Engineer: This site on the Major paralogous domain-containing protein from an unclassified Fibrobacter mixes aromatic side chains with charges of both signs. How does an acidic, 84-residue minibinder cover the greasy parts while accommodating the charges?

The target: MKWLLCALLCATMFVACGDSDSEFISRPDGKISSSSVSPESSSREFGPCKTETEDNCEYGTVTDRGGKIYKTVKIGNLWWMAENLSNDVGLCFNDSAEYCAKYGALYTWASAKFDCPTDWRLPTKSEFENLIEMVGGDSVAITVLRSSTGWKDGENGTDAYGFSALPAGMRNVKRYHNVDTEYFSDNLTCFWSSTEFDDYYQNQAYFFYLDKGHAFVSEEYKPFYLSVRCVNDKI

The starting binder: DEDDYEEELEDILDDSDDDDDDEEALERLKDLAEEVASNPTMTLSAFRRFIAQMLDEALYHGMGNDEYDQLLDFLEEVYEEFEQ

Modelled complex:
């Protein structure tokens, strides 16, 4: 009984339709404040670093224990992997090495929890929320966090921060035998956070959803397969 | 070998479903994780897959919240020791 309900949560995740009820903490007076501080005024270290003609992002690398080298990028006060984790613990969609080469591997939450390179970790819920807010909010994040290539119909992002999100998709749980929906899409990407969703069943964790029209943090069933981007807060 | 460990994992959790005794299952799972970690042929990659599988299976079988959290904390400790 519980497992059938969990299998249906994936469809509700894509709609995010309830967030038009997002908190209406509008300014009571309705006046437009011209005194809003731009990201550049607040912190010179946290603005966009990449345009179509210049790339001034601060890059690095991290090596996993298997010897695979991943590009990293500094965004705000954190170093982020700029590629999806892709080791032999993860799942390649349809057992396809081509999928893993293109998009990286997909991980259950439990796998993701243990699979970051040494001294790296999953981002928290708050760290994904801070990423969205720092780049200018969800309506800006949909453009600046996505790769400038690889999205369907050429509807790419600008990759203005070097995060380079690819449409790696996600995958449902196969284990329930009555719902075996593999979902691979060139339209969306999802990333695990380390933060568990505190509910009665303890069977969900927070994740970051990103596509051409939506950027948000929500909860998902831990056995679902999502992408992993690890972070490091000490360089 | 990995097939034997996976069979024992399944047995522990199947027994727990029958007995509804998550505390006993937790202790058996901890013992299994230590046994697997002490196997000199176990690679880091295989151990990561096994402990992730253990957590995913415990969740699938509806392990109680307190026992699941204790299992998670325990596996983090074993993993840190194994990685060294």
């Amino acid at each position: 009984m519980k497992w059938l309900l969990c299998a249906l949560l994936c469809a509700t995740m894509f709609v995010a339709c309830g967030d038009s009820d997002s908190e209406f903490i509008s300014r009571p007076d309705g006046k437009i404040s011209s005194s809003s501080v731009s990201p550049e005024s607040s912190s010179r270290e946290f603005g966009p670093c990449k345009t179509e003609t210049e790339d001034n992002c601060e890059y690095g690398t991290v090596t996993d224990r298997g010897g695979k080298i991943y590009k990293t990028v500094k965004i705000g006060n954190l170093w982020w992997m700029a590629e999806n984790l892709s080791n032999d613990v993860g799942l390649c969609f349809n057992d396809s090495a081509e999928y893993c080469a293109k998009y990286g591997a997909l991980y259950t939450w439990a796998s993701a929890k243990f699979d970051c390179p040494t001294d790296w970790r999953l981002p928290t819920k708050s760290e994904f929320e801070n990423l969205i807010e720092m780049v200018g909010g969800d309506s800006v994040a949909i453009t600046v966090l996505r790769s400038s290539t690889g999205w369907k119909d050429g509807e790419n992002g600008t990759d203005a921060y070097g995060f380079s999100a690819l449409p790696a998709g996600m995958r449902n749980v196969k284990r329930y035998h009555n719902v075996d929906t593999e979902y691979f899409s060139d339209n969306l990407t999802c990333f695990w956070s380390s933060t568990e969703f505190d509910d009665y069943y303890q069977n969900q964790a927070y994740f970051f959803y990103l596509d051409k029209g939506h950027a948000f943090v929500s909860e998902e069933y831990k056995p679902f397969y999502l992408s992993v981007r690890c972070v490091n807060d000490k360089i | 070998d990995e097939d034997d460990y996976e069979e024992e994992l399944e047995d522990i959790l199947d027994d727990s479903d029958d007995d509804d005794d998550d505390e006993e299952a937790l202790e058996r799972l901890k013992d299994l994780a230590e046994e697997v970690a002490s196997n000199p042929t176990m690679t880091l990659s295989a151990f990561r897959r096994f402990i992730a599988q253990m957590l995913d299976e415990a969740l699938y079988h509806g392990m109680g919240n307190d026992e699941y959290d204790q299992l998670l904390d325990f596996l983090e400790e074993v993993y840190e020791e194994f990685e060294q």

Analyst: It presents helices 3 and 4. Its I51, L55 and L72 lie against the target's F114, while charged side chains reach the target's R65, D88, K113, D115 and R175. All structures and outcomes here are computed, not measured.

Engineer: What happens with R49M and Y60S, in the binder's helix 3?

Analyst: The design ranks worse. M49 still touches the target's V89 but loses arginine's salt bridge to D88. Serine gives up tyrosine's packing on the target's R175, and the binder's E57 loses its bridge there too. Either swap could be responsible.

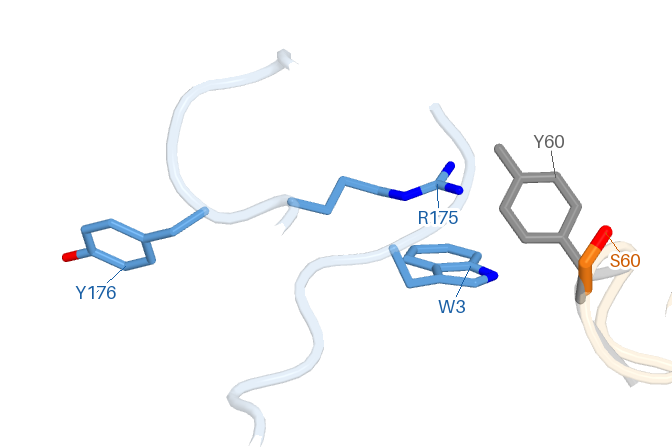
Y60S near target W3, R175 and Y176, with the old side chain gray, the new one orange and target residues blue. Each close-up shows one of several predicted models, with close polar atoms joined by dashes; a bond that most other predictions lack is treated as absent in the text.

Engineer: And D56E and Y60M, with Y68Q in helix 4?

Analyst: Predicted binding is far weaker, with no reliable placement of the binder. D56 was hydrogen-bonded to the target's T108, Y60 lay against R175, and Y68 only grazed the target. Glutamate may be too long for that hydrogen bond, but the swaps cannot be separated.

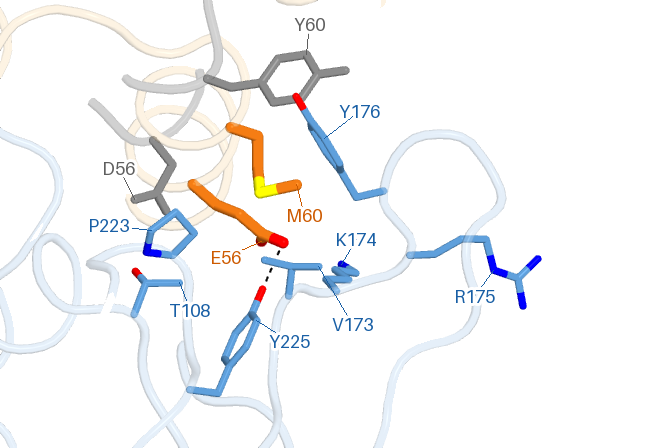
Y60M and D56E near target T108, R175 and P223.

Engineer: What about E76F and E83Y, along helix 4?

Analyst: The modelled interface deteriorates sharply, leaving the pose uncertain. The glutamates paired with the target's K113 and R65, respectively, and aromatic rings cannot form those salt bridges.

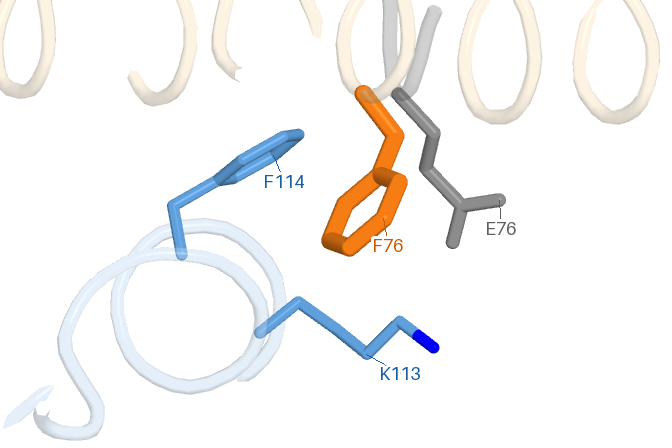
E76F beside target K113 and F114.

Engineer: Suppose we combine E57R and E76I.

Analyst: That ranks far worse, again without a trustworthy pose. Arginine puts a positive charge where E57 paired with the target's R175, so repulsion is plausible. Isoleucine also removes the charge facing the target's K113.

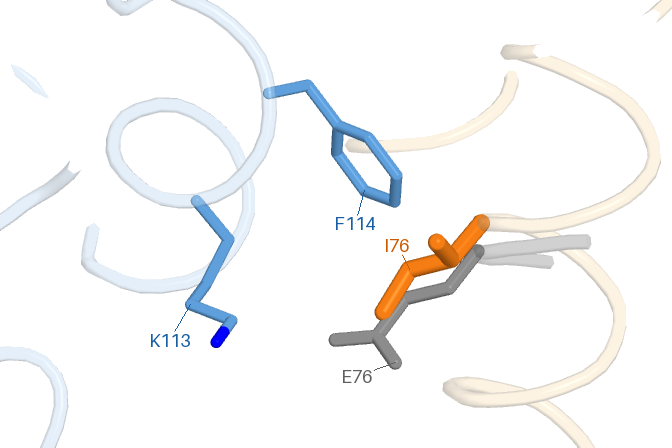
E76I beside target K113 and F114.

Engineer: How do E76K and E83A fare?

Analyst: Predicted affinity falls steeply, and no dependable pose emerges. The salt bridges to the target's K113 and R65 both lose their acid, which may be too much at once. We still have the starting binder as the working design.

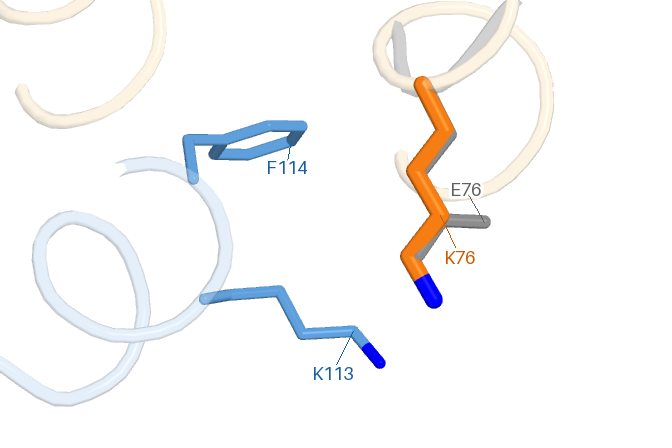
E76K, laid onto the earlier design's pose, beside target K113 and F114.

Engineer: What do Y68F and D69E do in helix 4?

Analyst: The modelled interface improves, and this becomes the working design. Without the hydroxyl, F68 settles against the target's W109 and A110, which tyrosine hardly engaged. The longer E69 reaches the target's K113 for a salt bridge, though it remains near the like-charged E196. The pose also shifts: the binder's R48 trades target D115 for D88 and takes over from L44 against R65. Neither swap can claim the gain alone.

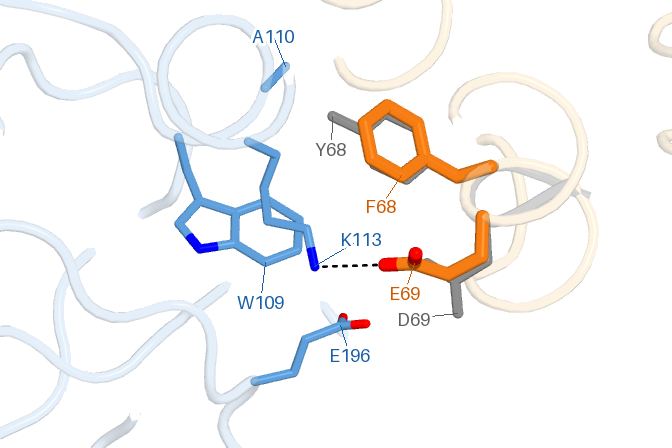
D69E and Y68F, with the old binder laid onto the new pose, near target W109, A110, K113 and E196.

Engineer: From there, R48Q and L59K in helix 3?

Analyst: This ranks far worse, with no convincing pose. R48 bridged to the target's D88 and hydrogen-bonded to the backbone of R65, and glutamine lacks its charge and reach. L59 rested against the target's A110 and K222, where another lysine might be repelled.

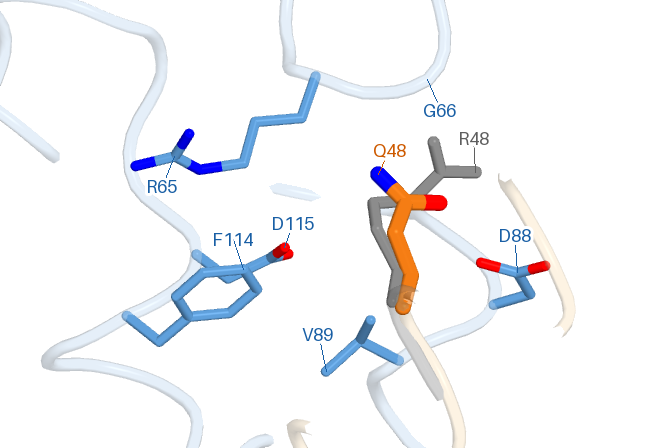
R48Q, laid onto the earlier design's pose, near target R65, D88 and D115.

Engineer: And the loop swap D20G, together with Y60H?

Analyst: Predicted binding is weaker. Position 20 has no lasting target contact either way, and histidine loses only tyrosine's glancing touch on the target's C6. The binder's R48 and L59 even gain packing on target F114 and W109, so the contacts don't explain the decline.

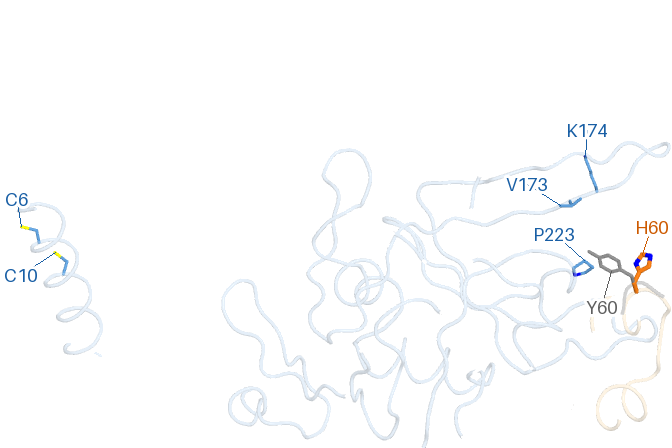
Y60H near target C6, V173 and K174.

Engineer: What comes of R49K, Y60R and E69K?

Analyst: A large fall in predicted affinity. K49 preserves the salt bridge to the target's D88, but R60 sits near the like-charged R175, and K69 abandons the bridge to K113. The binder's N65 also loses a hydrogen bond to target E196. The new charges at 60 and 69 are the likelier causes.

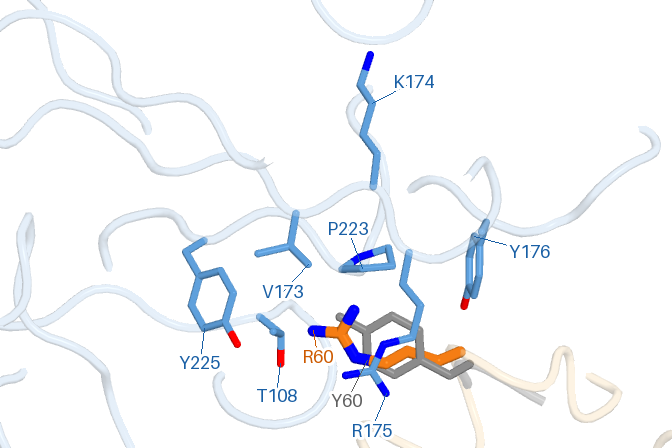
Y60R near target K174, R175 and Y176.

Engineer: How about E76K with E80D in helix 4?

Analyst: The pair ranks better and enters the working design. E76 was by now only packing on the target's F114; lysine keeps that and hydrogen-bonds to the backbone of K113. D80 forms a salt bridge with the target's R65, where E80 had no stable partner. The binder's L59 moves from target K222 to W109, and Y79 bonds to R65's backbone.

E76K was in a much poorer design earlier, so context seems to matter. Perhaps E69, now pairing with the target's K113, makes an acid at 76 dispensable.

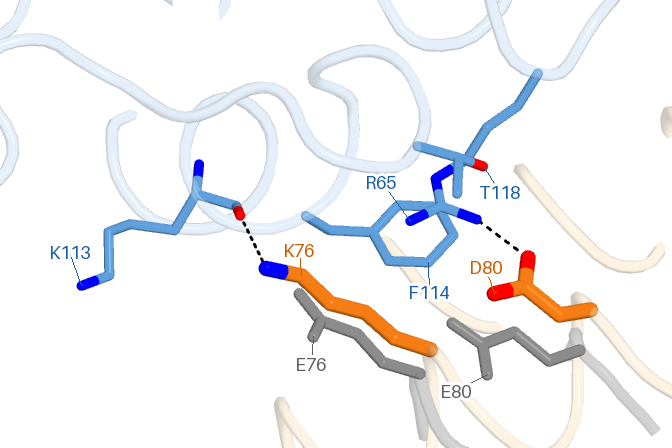
E76K and E80D near target R65, K113, F114 and T118.

Engineer: What about R48Y and A52F in helix 3?

Analyst: The modelled interface deteriorates badly, and the binder's position becomes uncertain. Tyrosine cannot replace R48's salt bridge to the target's D88. A52 only brushed the target's V89 and S111, but that need not mean there is room for a ring.

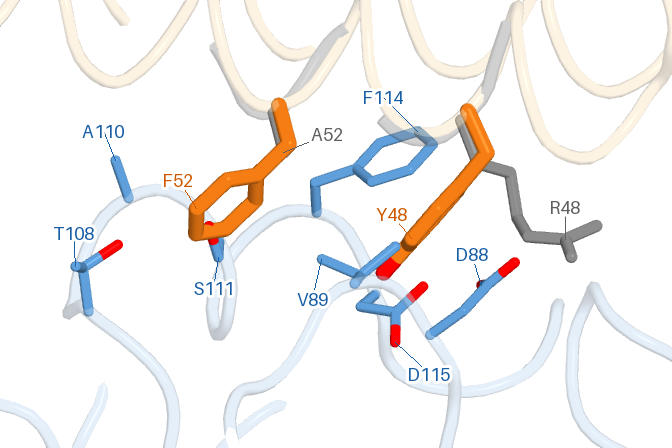
R48Y and A52F, laid onto the earlier design's pose, near target D88, V89 and S111.

Engineer: And I51L, A52E and E69L together?

Analyst: Predicted binding is much weaker, with no credible pose. I51L reshapes a contact with the target's F114, A52E puts a charge near V89, and E69L removes the partner of K113. Any of them could contribute.

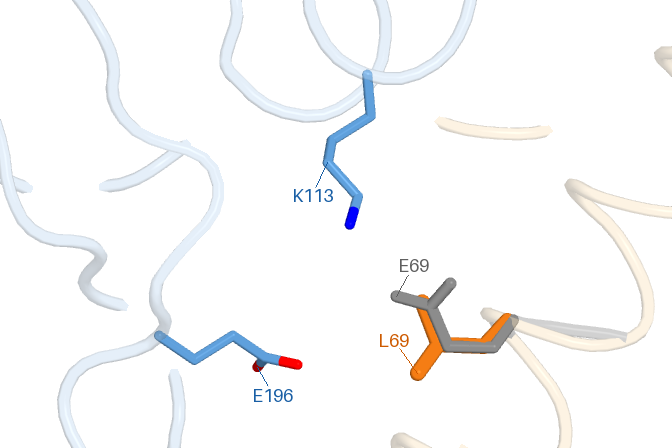
E69L, laid onto the earlier design's pose, near target K113 and E196.

Engineer: Take E57D, L59Y and N65F.

Analyst: They rank far worse and leave the pose unresolved. Aspartate may fall short of the target's R175, which E57 reached. Tyrosine may crowd leucine's spot on the target's W109 and A110, while phenylalanine replaces an asparagine that skimmed the polar E196 and Q202.

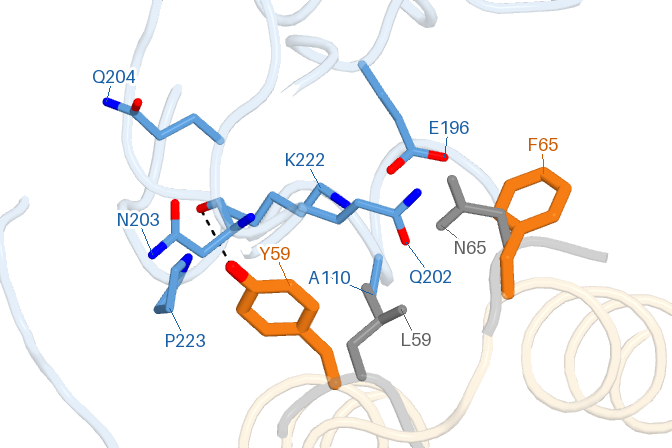
L59Y and N65F near target A110, E196, Q202 and K222.

Engineer: What is the outcome of R49K, Y79T and E83A?

Analyst: Predicted affinity rises, and all three join the working design. K49 rests against the target's D88 without arginine's salt bridge. T79 still packs on the target's R65 and F114, though tyrosine's hydrogen bond to R65's backbone goes. Position 83 only grazes that arginine, before and after.

The new contacts appear elsewhere: the binder's R48 regains target D115, and D80 packs against and hydrogen-bonds to target T118. Smaller side chains may let the helices seat better.

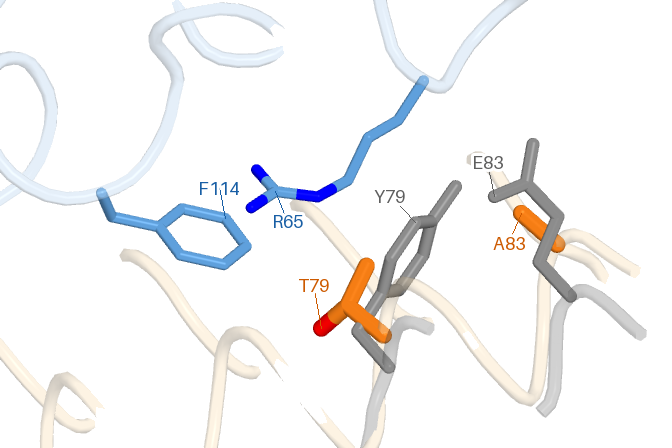
Y79T and E83A near target R65 and F114.

Engineer: And I51L with F68Y?

Analyst: This design ranks worse. L51 stays on the target's F114, but Y68 only skims A110, where phenylalanine packed. The binder's A52 gains contact with target F114 as T79 loses it. The hydroxyl may be unwelcome, consistent with the earlier Y68F design, though neither comparison isolates it.

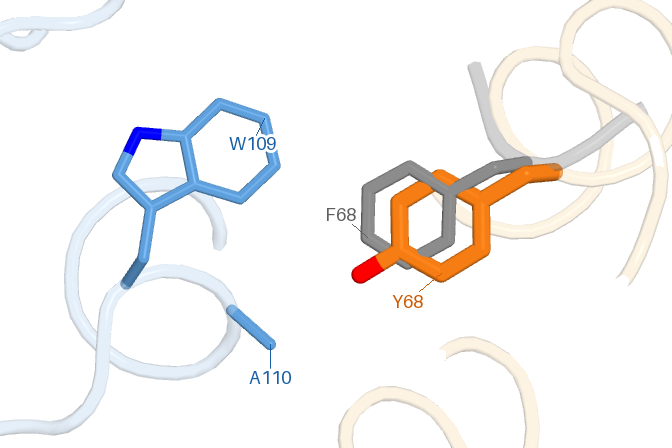
F68Y beside target W109 and A110.

Engineer: What about L55M and E69A?

Analyst: Predicted binding weakens greatly. Methionine retains leucine's contact with the target's F114 and adds A110, whereas alanine loses the salt bridge to K113 and makes no lasting contact. That points toward E69A, without clearing L55M.

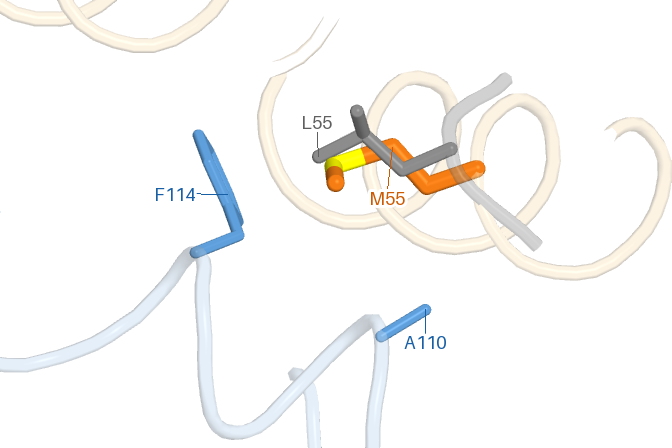
L55M beside target A110 and F114.

Engineer: Which design comes out best overall?

Analyst: The one carrying R49K, Y68F, D69E, E76K, Y79T, E80D and E83A. It ranks far better than the start, and its interface is predicted with confidence.

Its sequence: DEDDYEEELEDILDDSDDDDDDEEALERLKDLAEEVASNPTMTLSAFRKFIAQMLDEALYHGMGNDEFEQLLDFLKEVTDEFAQ

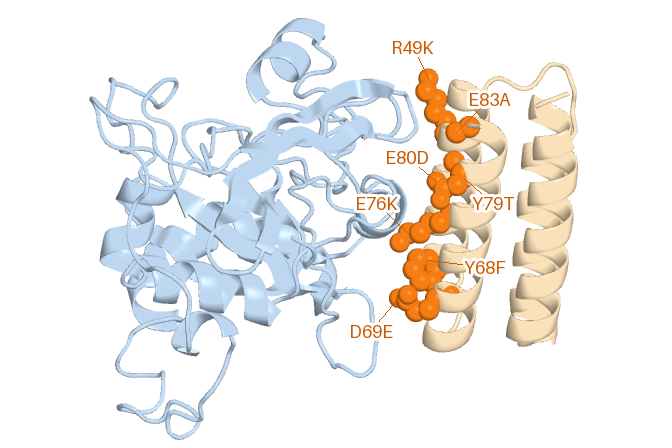
The final complex, with the target pale blue, the binder pale orange and side chains that differ from the start as orange spheres.

Engineer: So what does this target want from a binder?

Analyst: The predictions favor nonpolar packing surrounded by matched charges. The binder's I51, L55 and L72 cover the target's F114, helped by K76 and the compact T79. Leucine at 59 lies on the target's W109 and A110, and phenylalanine at 68 also meets A110.

Around that patch, they favor arginine at 48 for the target's D88 and D115, glutamate at 69 for K113, and aspartate at 80 for R65 and T118. Small polar side chains, S45 and D56, hydrogen-bond to the target's D88 and T108, while K76 bonds to K113's backbone.

They argue against losing the charge at 48 or the acid at 69, enlarging 52, putting lysine or tyrosine at 59, and aiming positive charges at the target's R175. Every design replacing Y60 also ranks worse, despite its sparse contacts. Since the swaps all come in groups, these are inferred preferences rather than isolated effects.